Among the residues that form this binding site, only one carries a negative charge: an aspartate, set among leucines, serines, small residues and a few positively charged side chains. It belongs to the WAPL domain-containing protein from Filarioidea, and the chain used here may be one domain of it. In better-studied animals, WAPL helps release the cohesin ring from chromosomes. The binder is a nanobody, a single antibody domain that makes contact mainly through three loops, CDR1, CDR2 and CDR3.

The target sequence: MIGTTDIANIWFVALFCLTQILREDALGSQSLALEFLRTGMLRYVLESIADVNLSGSEINDIRSLDHCNVVLTLFIRLGLTSCGWNGLHDVNALQVLGSIPMWTNPPKDLFLASSFDLKARSVPSLYMNYVANIVYLCIALCSNSHWKRVSMQVLGLLSCSADVLNHLMRTNKRNSFLVKCGILVAHIYHFDTSARPIIEKSSCLNALRKLSGKMSSSPPAPSKAAFNTPRHLFSNSPRS

The starting nanobody: EVQLVESGGGLVQAGGSLRLSCVASGIDVGDSILAWYRQPPGNERDWVATILWTRTLYADSVKGRFTVSRDNAKNTLYLQMNSLEPEDTATYYCWDGINRIWGQGTLVTVSS

Residue numbers simply count along each chain as shown, not by an antibody scheme. The structures are models, and whether each change helped or hurt binding was likewise a computed prediction that no experiment has checked.

The aspartate is target Asp192. In the starting model, binder Arg100 in CDR3 forms a salt bridge with it, and also hydrogen-bonds to target Ser151 and to the backbone of target Lys148. Around this polar anchor the contacts are mostly greasy. Binder Ile33 (CDR1) and Trp95 (CDR3) rest on target Met152, Trp53 (CDR2) covers a patch running from Leu94 to Leu157, and Leu57 (CDR2) lies against Ile198 and Lys201. Binder Asp60, in the framework, pairs with target Lys201. In each round, changes were made to the best design so far, called the parent.

## Round 1: Ile98→Thr

This change in CDR3 was predicted to be strongly deleterious, so the starting design remained the parent. Ile98 had been resting against target Gln153. With threonine the model could not settle on a reliable placement, so there are no new contacts to compare. A likely reason is that threonine is smaller and more polar than isoleucine, and so offers less greasy surface.

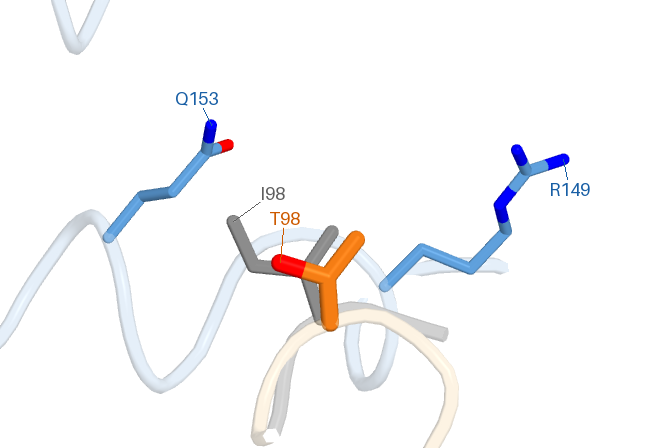
Binder Ile98→Thr in close-up, with the old side chain in gray, the new one in orange, and target Arg149 and Gln153 in blue. These views use one predicted model apiece and draw its polar contacts as dashes; only those that persist from model to model count as bonds in the text.

## Round 2: Asp31→Tyr and Ile98→Thr

The pair scored far below the parent, which again stayed in place. Asp31, in CDR1, had only grazed target Asn92 and Gln95, while Ile98 touched Gln153. Neither new side chain could be placed with confidence. Since Ile98→Thr had done just as badly alone, it may account for much of the predicted loss. The round therefore says little about tyrosine at position 31.

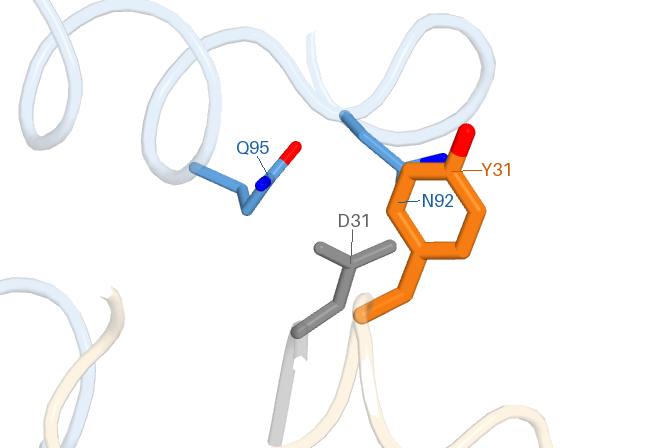
Binder Asp31→Tyr, shown with target Asn92 and Gln95.

## Round 3: Asp31→Tyr and Asn99→Arg

Together these changes were superior to the parent by the score, and the double variant became the new parent. Tyr31 now lay against target Gln95, where Asp31 had made only marginal contact. An aromatic ring offers more surface than a short acidic side chain, which may have helped. Residue 99, in CDR3, had no lasting contact with the target as asparagine or as arginine. The two changes arrived together, so the gain cannot be divided between them.

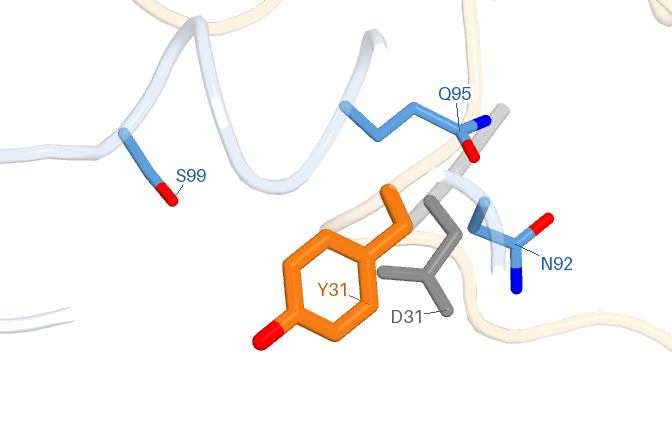
Binder Asp31→Tyr, shown with target Asn92, Gln95 and Ser99.

## Round 4: Ile98→Thr

Tried on the new parent, this change was once more predicted to be highly deleterious, and it was not kept. The parent's Ile98 still rested on target Gln153, and the threonine version again had no dependable modelled position. The result matches the first round even though residues 31 and 99 now differ. That supports the same inference: this spot seems to favor the larger, greasier side chain.

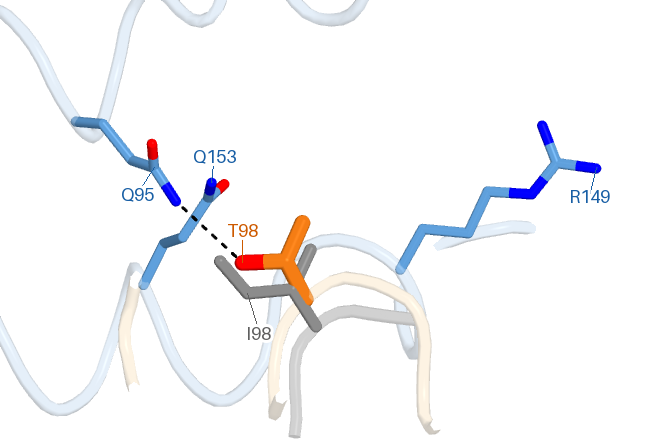
Binder Ile98→Thr in the design carrying Tyr31 and Arg99, shown with target Gln95, Arg149 and Gln153.

## Round 5: Tyr31→Arg and Leu52→Val

The modelled interface deteriorated with this pair, by a clear but not extreme margin, and the parent was retained. In CDR1, Tyr31 had lain against target Gln95, whereas Arg31 only skimmed it. In CDR2, Leu52 had touched target Leu155 and Gly156, and the shorter valine kept only Gly156. Both sites lost contact, perhaps because arginine lacks an aromatic ring and valine has less reach. Which loss mattered more is unknown.

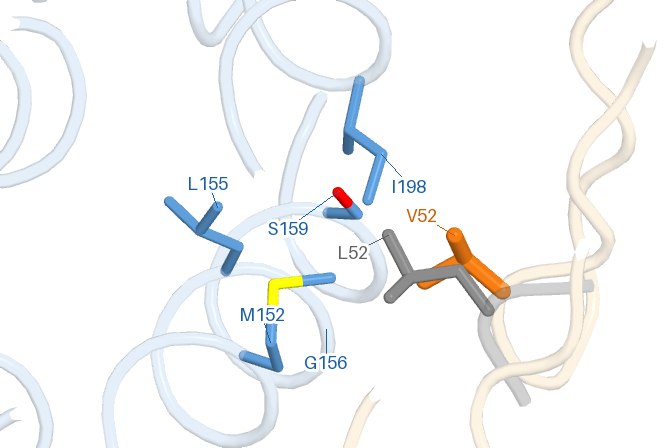
Binder Leu52→Val, shown with target Met152, Leu155, Gly156, Ser159 and Ile198.

## Round 6: Trp53→Phe and Gly97→Leu

This combination ranked far below the parent and was set aside. Trp53, in CDR2, had covered target Gln95, Gln153, Gly156 and Leu157. Gly97, in CDR3, had only brushed target Met152. The model gave no trustworthy position for either replacement. One change trims a large aromatic side chain, and the other adds a bulky one where there had been none. Nothing in this round shows which was responsible.

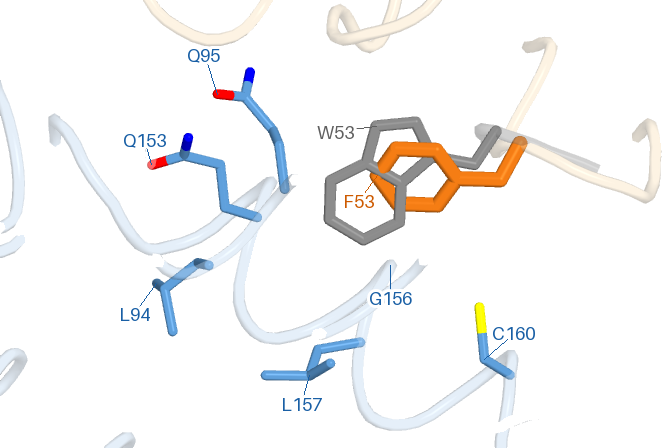
Binder Trp53→Phe, with the variant laid onto the earlier design's pose, shown with target Leu94, Gln95, Gln153, Gly156, Leu157 and Cys160.

## Round 7: Gly97→Leu

On its own, this change was predicted to be severely deleterious, and the parent stood. Glycine has no side chain, and at position 97 it sits close to target Met152 with very little contact. Leucine left the model without a confident arrangement. The simplest inference is that there is little room here for added bulk. This makes Gly97→Leu sufficient to explain the previous round's poor result, while leaving Trp53→Phe unjudged.

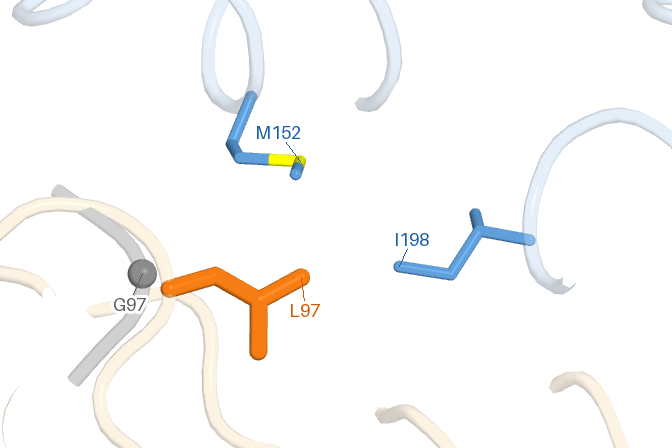
Binder Gly97→Leu, shown with target Met152 and Ile198.

## Round 8: Ser32→Ala and Leu57→Met

The two changes together scored below the parent, a plain loss, and were not carried forward. Residue 32, in CDR1, had no lasting target contact before or after. Leu57, in CDR2, had touched target Ile198, Lys201 and Ser202, but Met57 kept only Ile198. Methionine is also greasy, though longer and more flexible, and it may fill this spot less well. The contacts point toward position 57, but the pairing prevents a firm assignment.

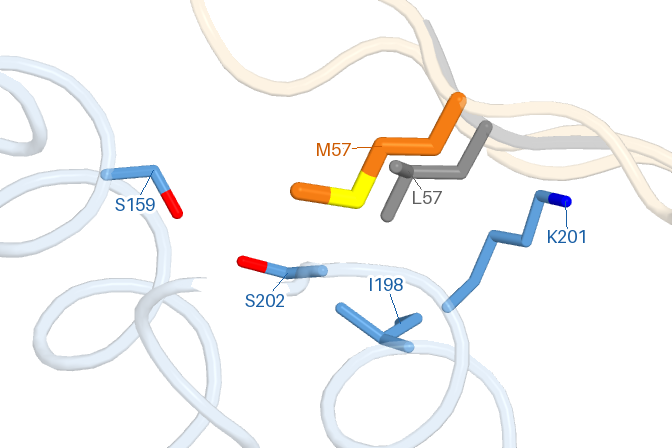
Binder Leu57→Met, shown with target Ser159, Ile198, Lys201 and Ser202.

## Round 9: Arg55→Leu

This change was predicted to be neutral, and with no gain to justify it the parent was kept. In CDR2, Arg55 had used its side chain to hydrogen-bond to the backbone of target Ser159, and it also lay against that residue. Leu55 made only slight contact with Ser159 and Ser202. The lost contacts alone would have suggested a decline. That none was predicted hints that this hydrogen bond contributes little to the modelled binding.

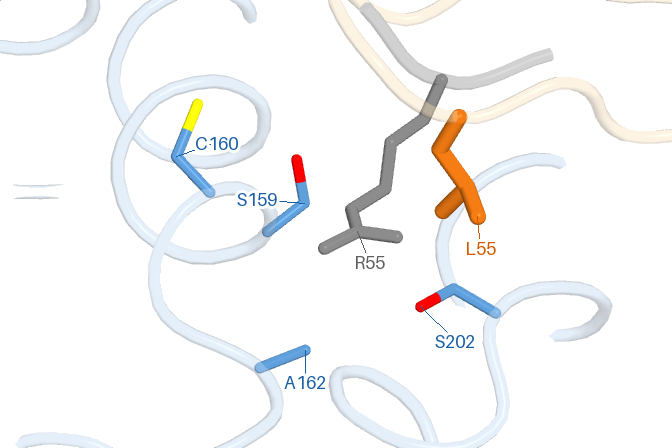
Binder Arg55→Leu, shown with target Ser159, Cys160, Ala162 and Ser202.

## Round 10: Ile33→Val

The modelled interface improved with this change, and the valine version became the parent. Position 33 lies in CDR1, and both Ile33 and Val33 rest on target Met152. The listed contact is therefore the same before and after, and it does not explain the gain. Valine is just as greasy in kind but one carbon smaller, so a slightly easier fit is possible, though that is only a guess.

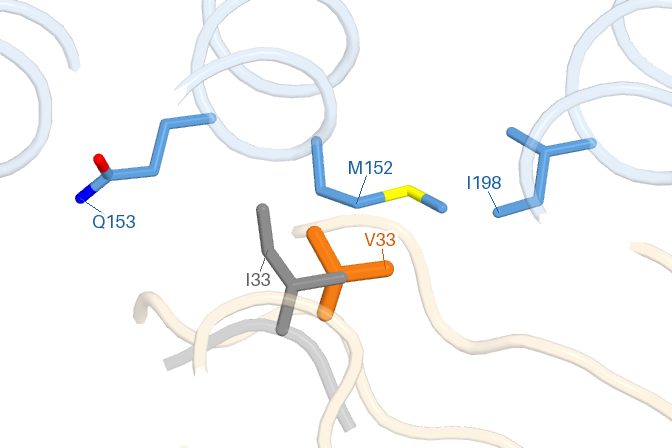
Binder Ile33→Val, shown with target Met152, Gln153 and Ile198.

## Round 11: Leu57→Ile

Here the variant was far inferior to the parent by the score, and Leu57 stayed. Leucine had touched target Ile198, Lys201 and Ser202, while isoleucine kept only Lys201. These two side chains have the same number of atoms and are similarly greasy, differing in where they branch. Shape, rather than greasiness alone, therefore seems to matter here. The result also fits the earlier loss of contact with methionine at this position.

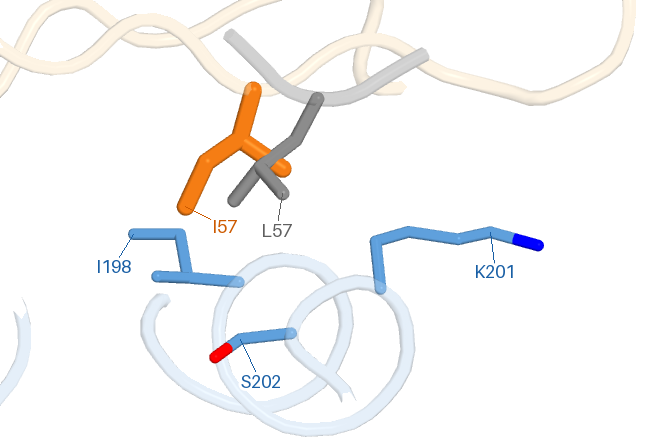
Binder Leu57→Ile, shown with target Ile198, Lys201 and Ser202.

## Round 12: Arg100→Lys

This swap was predicted to be strongly deleterious and was dropped. Arg100 is the CDR3 anchor, bridging to target Asp192 while hydrogen-bonding to Ser151 and to the backbone of Lys148. Lysine keeps the positive charge, yet the model found no reliable pose for it. Arginine's larger charged group can form more hydrogen bonds at once than lysine's single amine. It is reasonable to infer that charge by itself is not enough at this position.

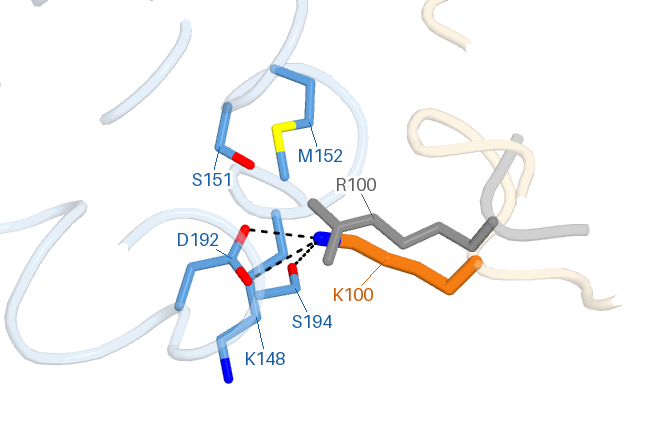
Binder Arg100→Lys, shown with target Lys148, Ser151, Met152, Asp192 and Ser194.

## Round 13: Thr54→Asp and Leu57→Gly

The pair fell far below the parent in the predictions, and the parent was unchanged. Both positions are in CDR2. Thr54 had made only passing contact with target Cys160, while Leu57 touched Ile198, Lys201 and Ser202. Neither replacement was placed with confidence. Glycine removes the whole greasy side chain at position 57, a plausible source of loss, but the new negative charge at position 54 was never tested separately.

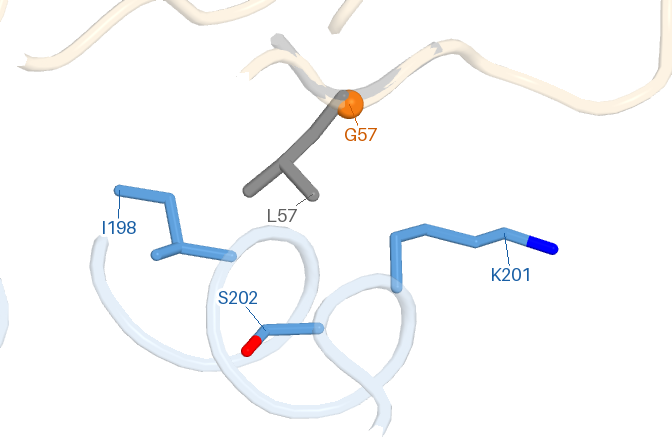
Binder Leu57→Gly, with the variant laid onto the earlier design's pose, shown with target Ile198, Lys201 and Ser202.

## Round 14: Thr50→Val and Leu57→Ile

Combined, these CDR2 changes were predicted to be highly deleterious, and neither was kept. Residue 50 rested on target Ile198 both as threonine and as valine. Ile57 again held only Lys201, losing Ile198 and Ser202. Nearby, Trp53 gained a hydrogen bond to the backbone of target Gln95 but lost its contact with Leu157. Leu57→Ile had ranked just as poorly alone, so the valine evidently did not rescue it. Its own effect remains unknown.

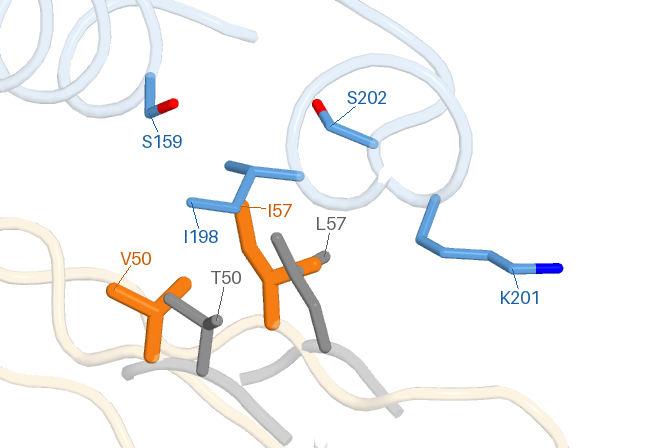
Binder Thr50→Val and Leu57→Ile, shown with target Ser159, Ile198, Lys201 and Ser202.

## Round 15: Trp53→Phe

By itself, this change scored far above the parent and was carried forward. Trp53 had touched target Leu94, Gln95, Gly98, Gln153, Gly156, Leu157 and Cys160. Phe53 kept all of these except Leu94. Meanwhile Tyr31 shifted from Gln95 to Gly98. The contacts do not account for so large a gain, but phenylalanine is smaller and still aromatic, which may suit this patch better. The failure in Round 6 now looks more like the work of Gly97→Leu, although the parent had also changed in between.

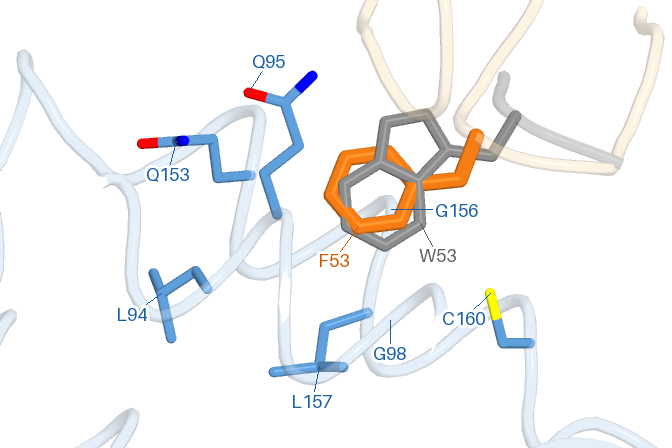
Binder Trp53→Phe, shown with target Leu94, Gln95, Gly98, Gln153, Gly156, Leu157 and Cys160.

## Round 16: Asp28→Thr and Tyr31→Asp

These CDR1 changes together were inferior to the parent by the score, a plain loss, and the parent was kept. Asp28 had only skimmed target Gln95, and Thr28 made no lasting contact. Tyr31 had rested on target Gly98 and Ser99. Asp31 gave that up, leaving a hydrogen bond from its own backbone to target Asn92. Some contacts made by Leu52, Leu57 and Arg100 also disappeared. Losing the aromatic surface is a likely contributor, but the two changes were not separated.

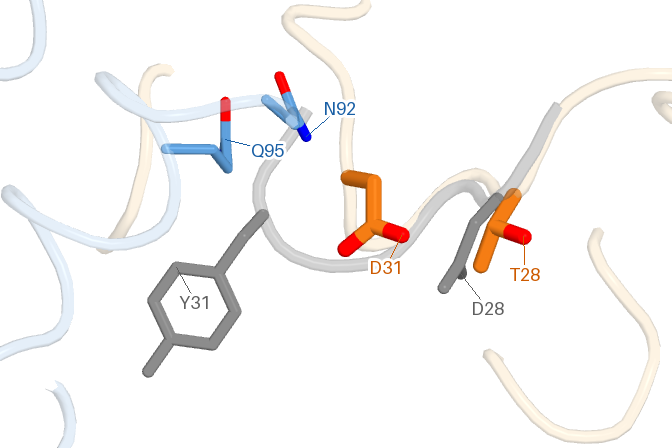
Binder Asp28→Thr and Tyr31→Asp, with the old binder laid onto the new pose, shown with target Asn92 and Gln95.

## The best design

The Round 15 design finished as the overall best, ranked far above the starting nanobody in the predictions. It differs from the start by four changes: Asp31→Tyr, Ile33→Val, Trp53→Phe and Asn99→Arg.

The final nanobody: EVQLVESGGGLVQAGGSLRLSCVASGIDVGYSVLAWYRQPPGNERDWVATILFTRTLYADSVKGRFTVSRDNAKNTLYLQMNSLEPEDTATYYCWDGIRRIWGQGTLVTVSS

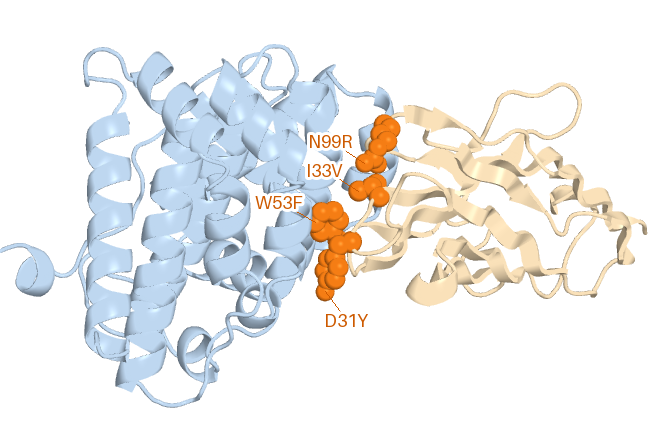
The whole final complex, with the target in pale blue, the binder in pale orange, and the side chains that differ from the start as orange spheres.

## What this site wants from a binder

The predictions favor arginine at position 100, facing target Asp192, Ser151 and Lys148; even lysine was a poor substitute. They favor leucine at position 57, against target Ile198, Lys201 and Ser202. Isoleucine failed there alone, and methionine and glycine fared badly in pairs. At position 98, isoleucine beside target Gln153 was strongly preferred to threonine.

For the patch from target Gln95 to Cys160, phenylalanine at position 53 was favored over tryptophan. At position 33, facing target Met152, valine was modestly preferred to isoleucine. Tyrosine at position 31 appeared in the better design each time it was weighed against arginine or aspartate, but always alongside a second change, so its own value is likely rather than shown. The same caution applies to keeping leucine at position 52. Arginine at position 99 has no visible role at the interface.

What the predictions advise against is bulk at position 97, where glycine sits close to target Met152, and any trade of the greasy side chain at position 98 for a smaller, more polar one. Position 55 looks more tolerant, since leucine there scored about as well as arginine. The broader lesson is that similar chemistry is not always enough: leucine and isoleucine, or arginine and lysine, can be far apart in predicted binding when the surroundings are this particular.